# Designing a minibinder for a glycine cleavage H protein

How does a helix grip a surface where carboxylates sit beside hydrophobic side chains? Charged groups give up favorable contacts with water when they are covered, while nonpolar groups benefit from burial. A binder must reconcile the two on the strands and loops of this target, the lipoate-binding glycine cleavage system H protein from Lactobacillaceae.

Target sequence: MATTYFWQDELAAGQIRLGLTQEAQETLGKIKYVDLPTIGASLTTGKPFLSVEAEKAVLDLEAPLAGTIVDVHQELSDKPALLDETDHNQNWVVTVSTK

Starting minibinder, 78 residues: VSIEEAIIRYLFRKFKPLFRQAKTKKEYRKVRREFLRSVLKEFAEYRGGNPDPEIDSADLLSRARAVLRKFYRKLKNR

Predicted starting complex, target first:
Amino acid sequence: MATTYFWQDELAAGQIRLGLTQEAQETLGKIKYVDLPTIGASLTTGKPFLSVEAEKAVLDLEAPLAGTIVDVHQELSDKPALLDETDHNQNWVVTVSTK
Amino acid sequence: VSIEEAIIRYLFRKFKPLFRQAKTKKEYRKVRREFLRSVLKEFAEYRGGNPDPEIDSADLLSRARAVLRKFYRKLKNR
């Protein structure tokens, strides 16, 4: 059974926010560091877009959808522990425009 | 000396020049990520299988991180 790493919240038509699922958090353990993509970058389904160093693993996470990044959770650069939270307003990483 | 420590010391010797050359946070993070991934890969190849993930991976990474903290503590004191 493959781990589902990202929850997807539709903020508006064609705008999807991505963040870490509880399953991802349990698989990875506490997040130590994340290398964030830039606004304007293109995501391709199945291609890496987020580099993560965590308590239990060091890996590149693949995009669950295609689109263009329109917002990035920049605070994660200084506070990666926000990704360990349960609140989607805290554990999100990017907002993607699918159109 | 444990096999975990031996592997970490061996790989750190290879990566040490790269850590010294890393001048920005972005460069440091890339070298750090490669080092930690190499530690995980080398130990898994040594064990030849799927060791207990909780004990092997988390402890191994904690030990490798400690080596980096000690190295950078010495650089900061210079």

Every structure and binding effect described here is a computational prediction rather than a measurement. Each step makes one or more replacements in the binder and is compared with the parent sequence, the best design up to that point.

## Helix 3 and the loop before it

The first step, Arg65Lys in helix 3, is predicted to destabilize the complex severely. The parent's arginine lies against target Lys32 and Glu53, forms a salt bridge with Glu53 and hydrogen-bonds to the backbone of target Ala54. Lysine keeps the charge but yields no reliable docking, suggesting that arginine's reach and branched hydrogen-bonding tip matter.

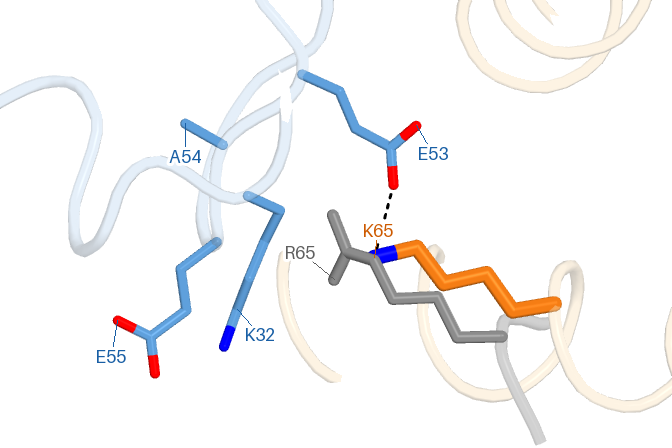
Arg65Lys near target Lys32, Glu53 and Ala54, with the old side chain gray, the new one orange and target residues blue. The close-ups each come from a single predicted structure, whose polar contacts are dashed; only those that persist from model to model count as bonds in the text.

Leu61Tyr, one turn earlier, is disfavored by the calculation. Leucine rests on target Lys56, Ala57 and Val58, whereas tyrosine turns toward target Lys32 and hydrogen-bonds to Glu53. Binder Arg65 also loses its bond to target Ala54, so the new polar contact probably costs more than it brings.

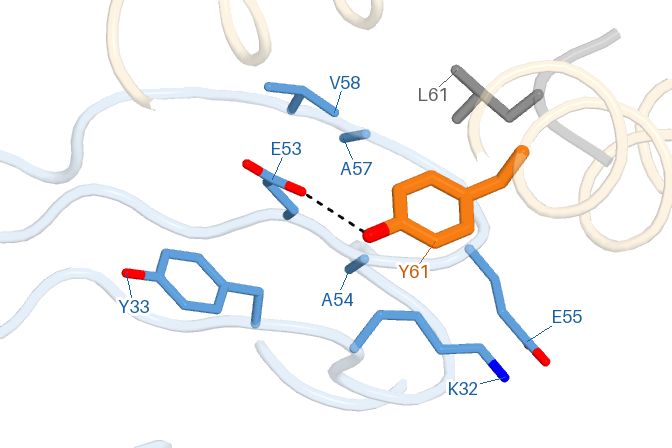
Leu61Tyr with target Lys32, Glu53, Ala57 and Val58.

Ser57Arg, in the preceding loop, is predicted to leave binding about the same. Serine only grazes target Glu55 and Lys56, and arginine merely brushes Lys56. The parent sequence stands.

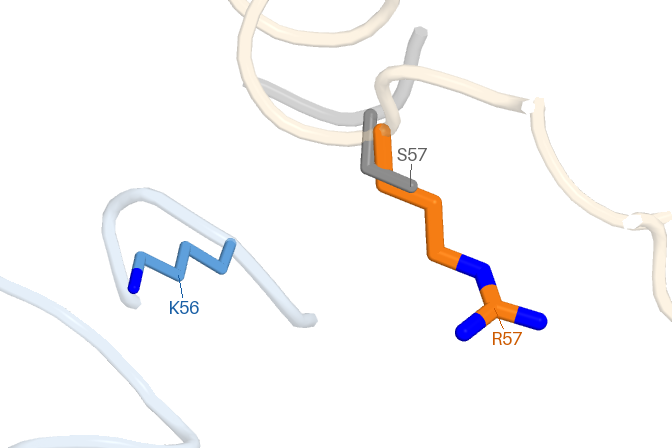
Ser57Arg beside target Lys56.

## Around target Glu53 and Asp60

In helix 2, Arg33Glu is predicted to diminish binding. Arginine leans on target Ser51 and pairs with Asp60. Glutamate gives up both contacts and puts a negative charge near that aspartate, where repulsion is likely.

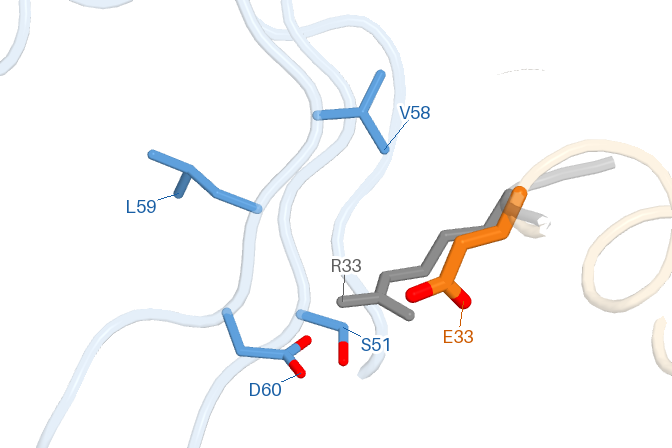
Arg33Glu with target Ser51, Val58, Leu59 and Asp60.

Back in helix 3, Arg65Glu is strongly disfavored by the calculation. No dependable binding arrangement emerges. A carboxylate cannot donate arginine's hydrogen bond to the target backbone, and it would be expected to repel target Glu53.

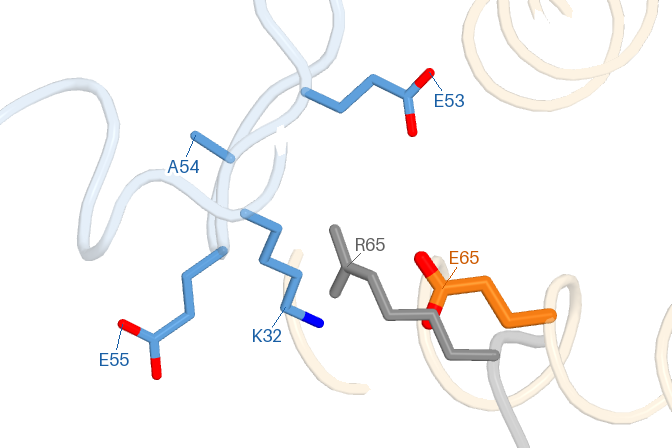
Arg65Glu near target Lys32, Glu53 and Ala54.

Arg32Phe, in helix 2, is predicted to be highly damaging. This arginine also forms a salt bridge with target Glu53, and with phenylalanine the binder finds no trustworthy placement. A bulky nonpolar ring is probably a poor neighbor for that carboxylate.

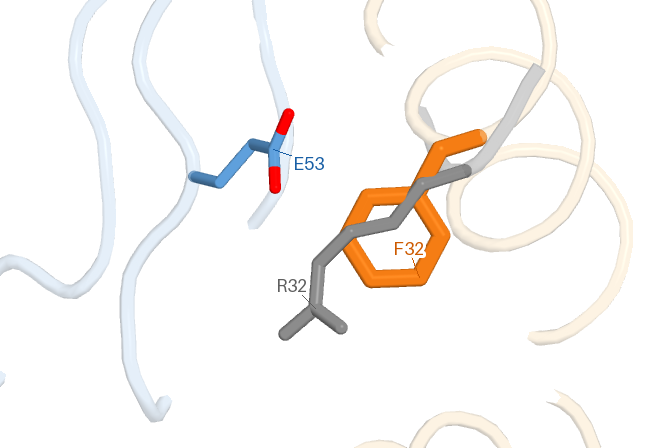
Arg32Phe facing target Glu53.

Farther along helix 2, Arg37Glu is predicted to destabilize the complex. Glutamate still touches target Val58, but the salt bridge to target Asp60 disappears, which plausibly accounts for the decline.

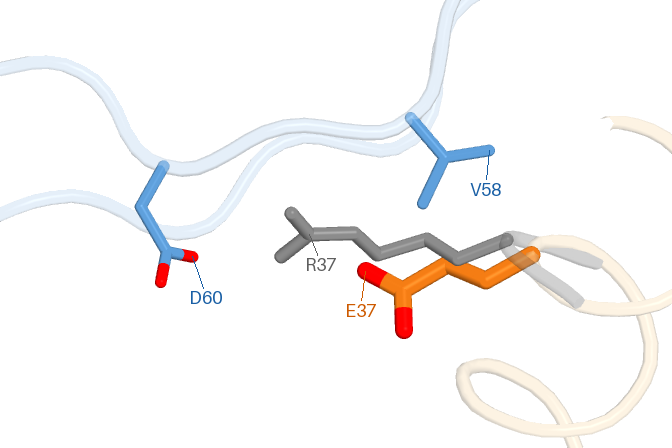
Arg37Glu with target Val58 and Asp60.

With Arg32Asn, binding is predicted to diminish. The short, neutral amide hydrogen-bonds to target Glu53, apparently an incomplete substitute for the parent's salt bridge.

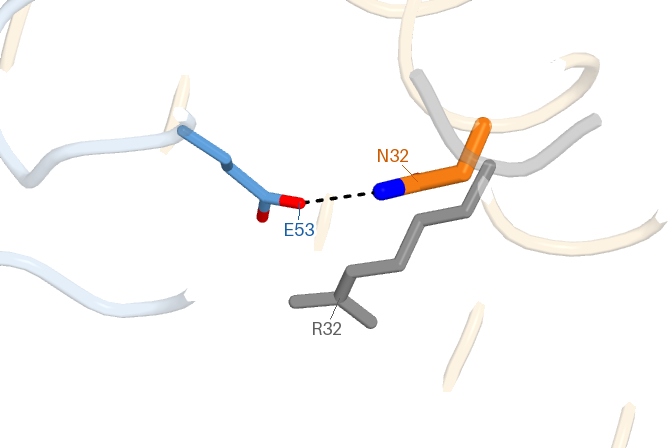
Arg32Asn facing target Glu53.

Arg32Gln is disfavored by the calculation as well. Glutamine is one carbon longer than asparagine and likewise trades the salt bridge to target Glu53 for a hydrogen bond, so a little extra reach seems insufficient. None of these replacements is carried forward.

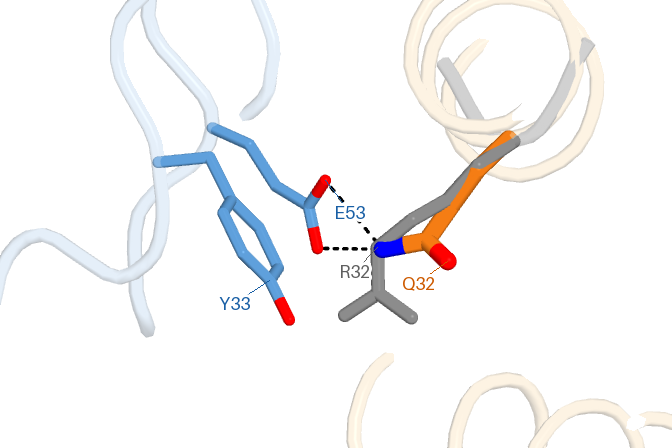
Arg32Gln with target Tyr33 and Glu53.

## The middle of helix 2

Arg33Phe is predicted to boost binding. The salt bridge from this position to target Asp60 is lost, but the ring spreads over target Ser51, Val58 and Leu59. Covering this partly hydrophobic strand surface appears to be worth more than the charge pair, perhaps because binder Arg37 still attends to Asp60. Phe33 enters the parent sequence.

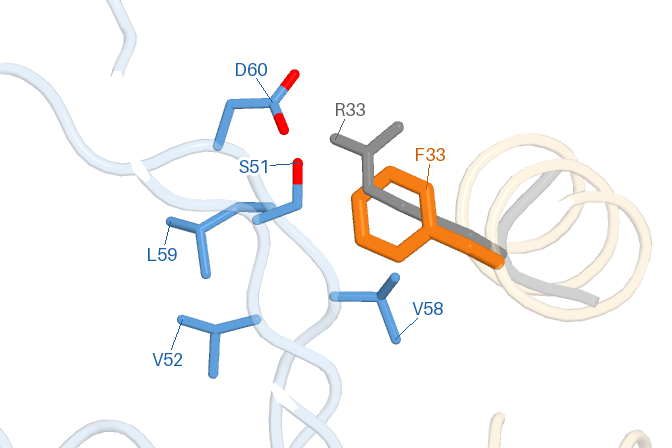
Arg33Phe against target Ser51, Val58, Leu59 and Asp60.

Next door, Arg32Lys is predicted to be damaging. Lysine retains a salt bridge to target Glu53, so the contacts alone do not explain the result. Arginine's broader, flat charged group may meet the carboxylate with better geometry.

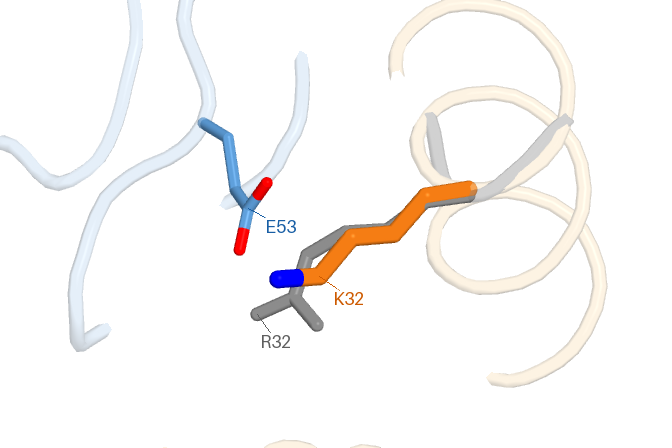
Arg32Lys facing target Glu53.

The next step combines Phe12Leu, Phe33Arg and Ser57Thr, and is disfavored by the calculation. Position 12 in helix 1 has no lasting contact with the target, and position 57 stays marginal. The restored arginine pairs with target Asp35 and touches Ser51 and Val58, but leaves Leu59. Losing the ring is a reasonable suspect, given the earlier Arg33Phe result, although this step cannot separate the three replacements.

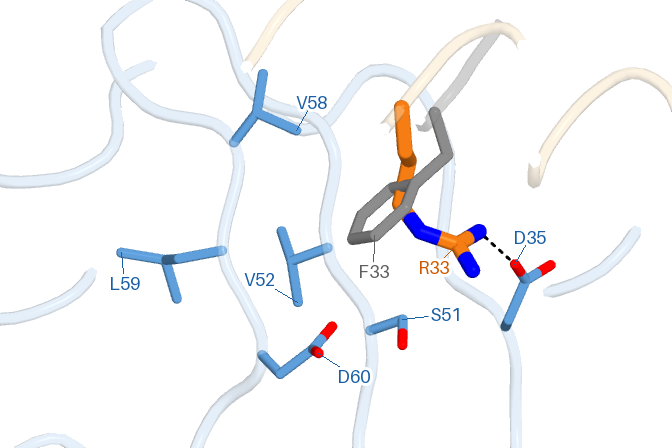
Phe33Arg with target Asp35, Ser51, Val58 and Leu59.

## The target's Glu55–Lys56 turn

Leu61Ile is predicted to diminish binding. Isoleucine keeps leucine's contacts with target Ala57 and Val58 but loses Lys56. Since tyrosine also abandons that lysine, the site seems to select for leucine's particular shape.

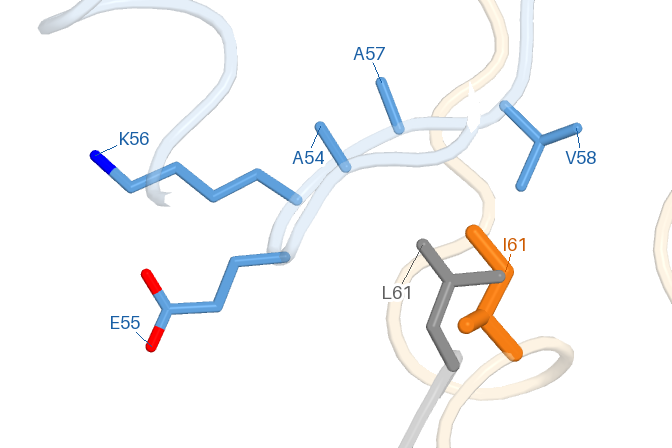
Leu61Ile with target Lys56, Ala57 and Val58.

At the start of helix 3, Ala58Phe is predicted to stabilize the complex. Alanine touches target Lys56, while the larger ring lies against target Glu55, presumably along its carbon stem. In the adjoining binder loop, Pro53 now meets target Leu59, and Glu54 hydrogen-bonds to target Thr3, including its backbone. Part of the benefit may therefore come from how that loop settles. Phe58 is carried forward.

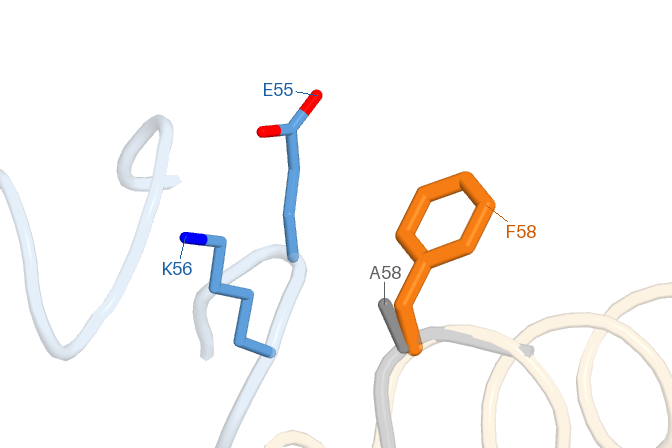
Ala58Phe beside target Glu55 and Lys56.

## The length of helix 2

Tyr28Trp is predicted to be tolerated, with no clear gain or loss. Neither ring makes sustained contact with the target, and the parent sequence keeps tyrosine.

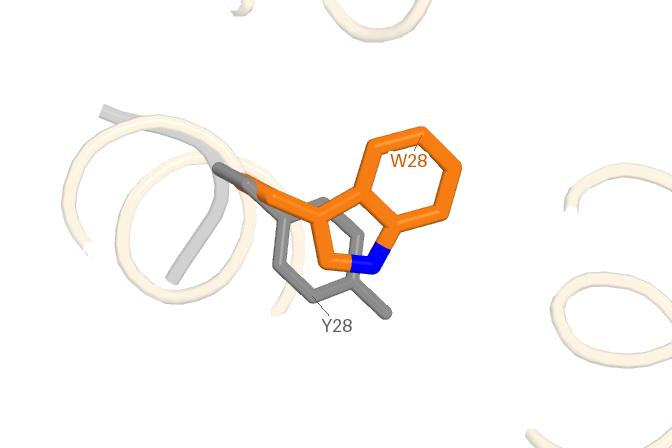
Tyr28Trp, with no target residue close enough to be drawn.

Arg32Asn, now made in the parent carrying Phe33 and Phe58, is again disfavored by the calculation. Arginine presses against target Glu53 and pairs with its charge, whereas asparagine this time makes no persistent target contact. Binder Arg29 also loses a hydrogen bond to the backbone of target Ser77. The added rings evidently do not make Arg32 dispensable.

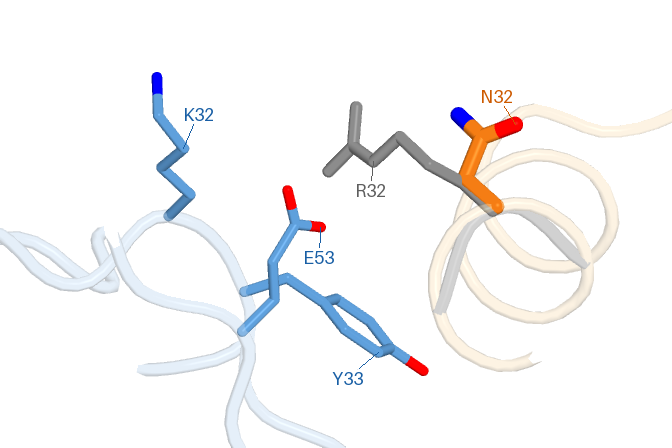
Arg32Asn with target Lys32, Tyr33 and Glu53.

Made together, Arg29His, Lys30Arg and Arg73Glu are predicted to be advantageous. Histidine stays against target Tyr33 but drops the bond to Ser77. Where Lys30 only skims target Tyr33 and Asp35, Arg30 forms a salt bridge with Asp35. Position 73 in helix 3 has no regular target contact before or after.

Nearby, binder Lys25 and Lys26 gain salt bridges to target Asp78 and Asp35, respectively. Better charge matching along this edge is a plausible explanation, but no single replacement can take the credit. All three join the parent sequence.

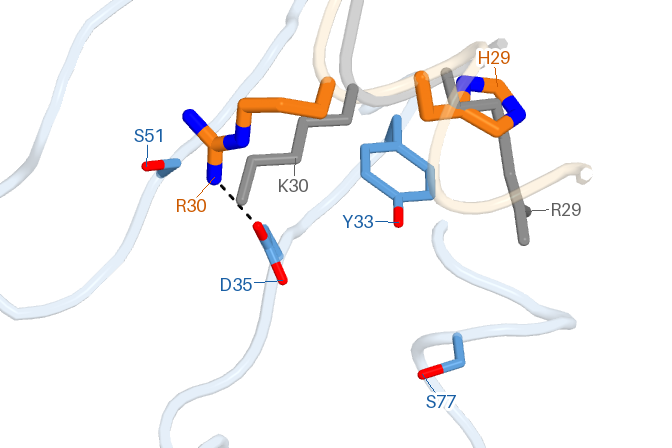
Arg29His and Lys30Arg with target Tyr33, Asp35, Ser51 and Ser77.

Phe33Trp is predicted to make little difference to binding. Both rings cover target Ser51, Val52, Val58, Leu59 and Asp60, and tryptophan adds a hydrogen bond to the Val52 backbone. Meanwhile, binder Arg37 exchanges its salt bridge to target Asp60 for contacts with Val58 and Leu59. These shifts may cancel, and phenylalanine stays.

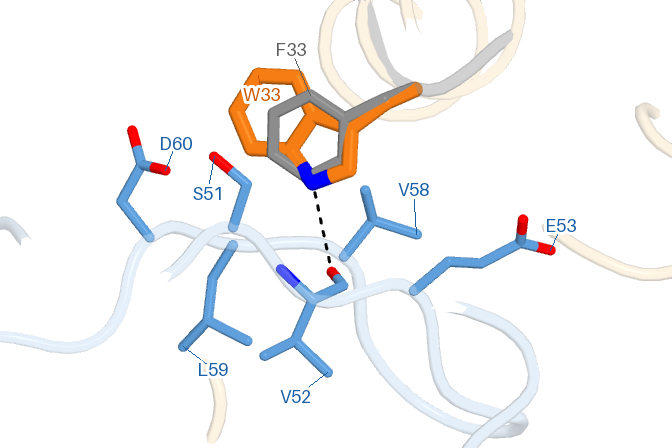
Phe33Trp against target Ser51, Val52, Val58, Leu59 and Asp60.

## The whole interface

The best design carries Arg29His, Lys30Arg, Arg33Phe, Ala58Phe and Arg73Glu. The calculation favors it strongly over the starting design and models its interface with confidence.

Final sequence: VSIEEAIIRYLFRKFKPLFRQAKTKKEYHRVRFEFLRSVLKEFAEYRGGNPDPEIDSFDLLSRARAVLRKFYEKLKNR

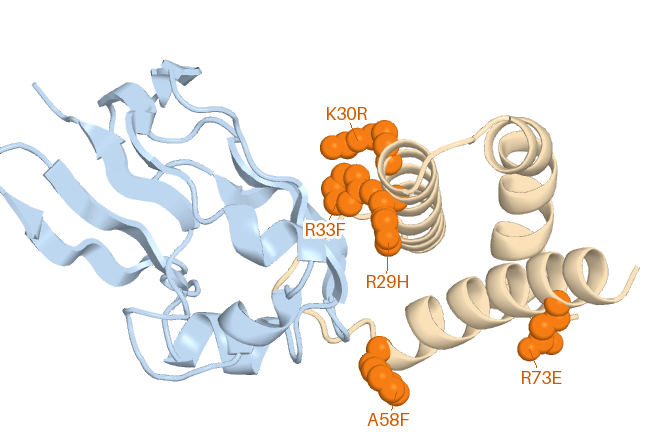
The final complex, with the target pale blue, the binder pale orange and side chains that differ from the start as orange spheres.

For this target, the predictions favor a nonpolar center bordered by positive charge. Binder position 33 suits an aromatic ring, phenylalanine or tryptophan, over target Ser51, Val58 and Leu59. Position 61 prefers leucine against target Lys56, Ala57 and Val58, and phenylalanine improves on alanine at position 58, beside target Glu55. Binder Leu36 and Leu40 also cover target Val58, though neither is varied here.

Around that center, the predictions favor arginines at binder positions 32 and 65 for target Glu53, and at 37 for target Asp60. Binder Lys25, Lys26 and Arg30 meet target Asp78 and Asp35, although their individual value is untested.

The replacements to avoid, by the same predictions, are glutamate at binder positions 33, 37 or 65, tyrosine or isoleucine at 61, and a phenyl ring or neutral amide at 32. Even lysine falls short at 32 and 65, so the binder side chains facing target Glu53 appear to need arginine's shape as well as its charge.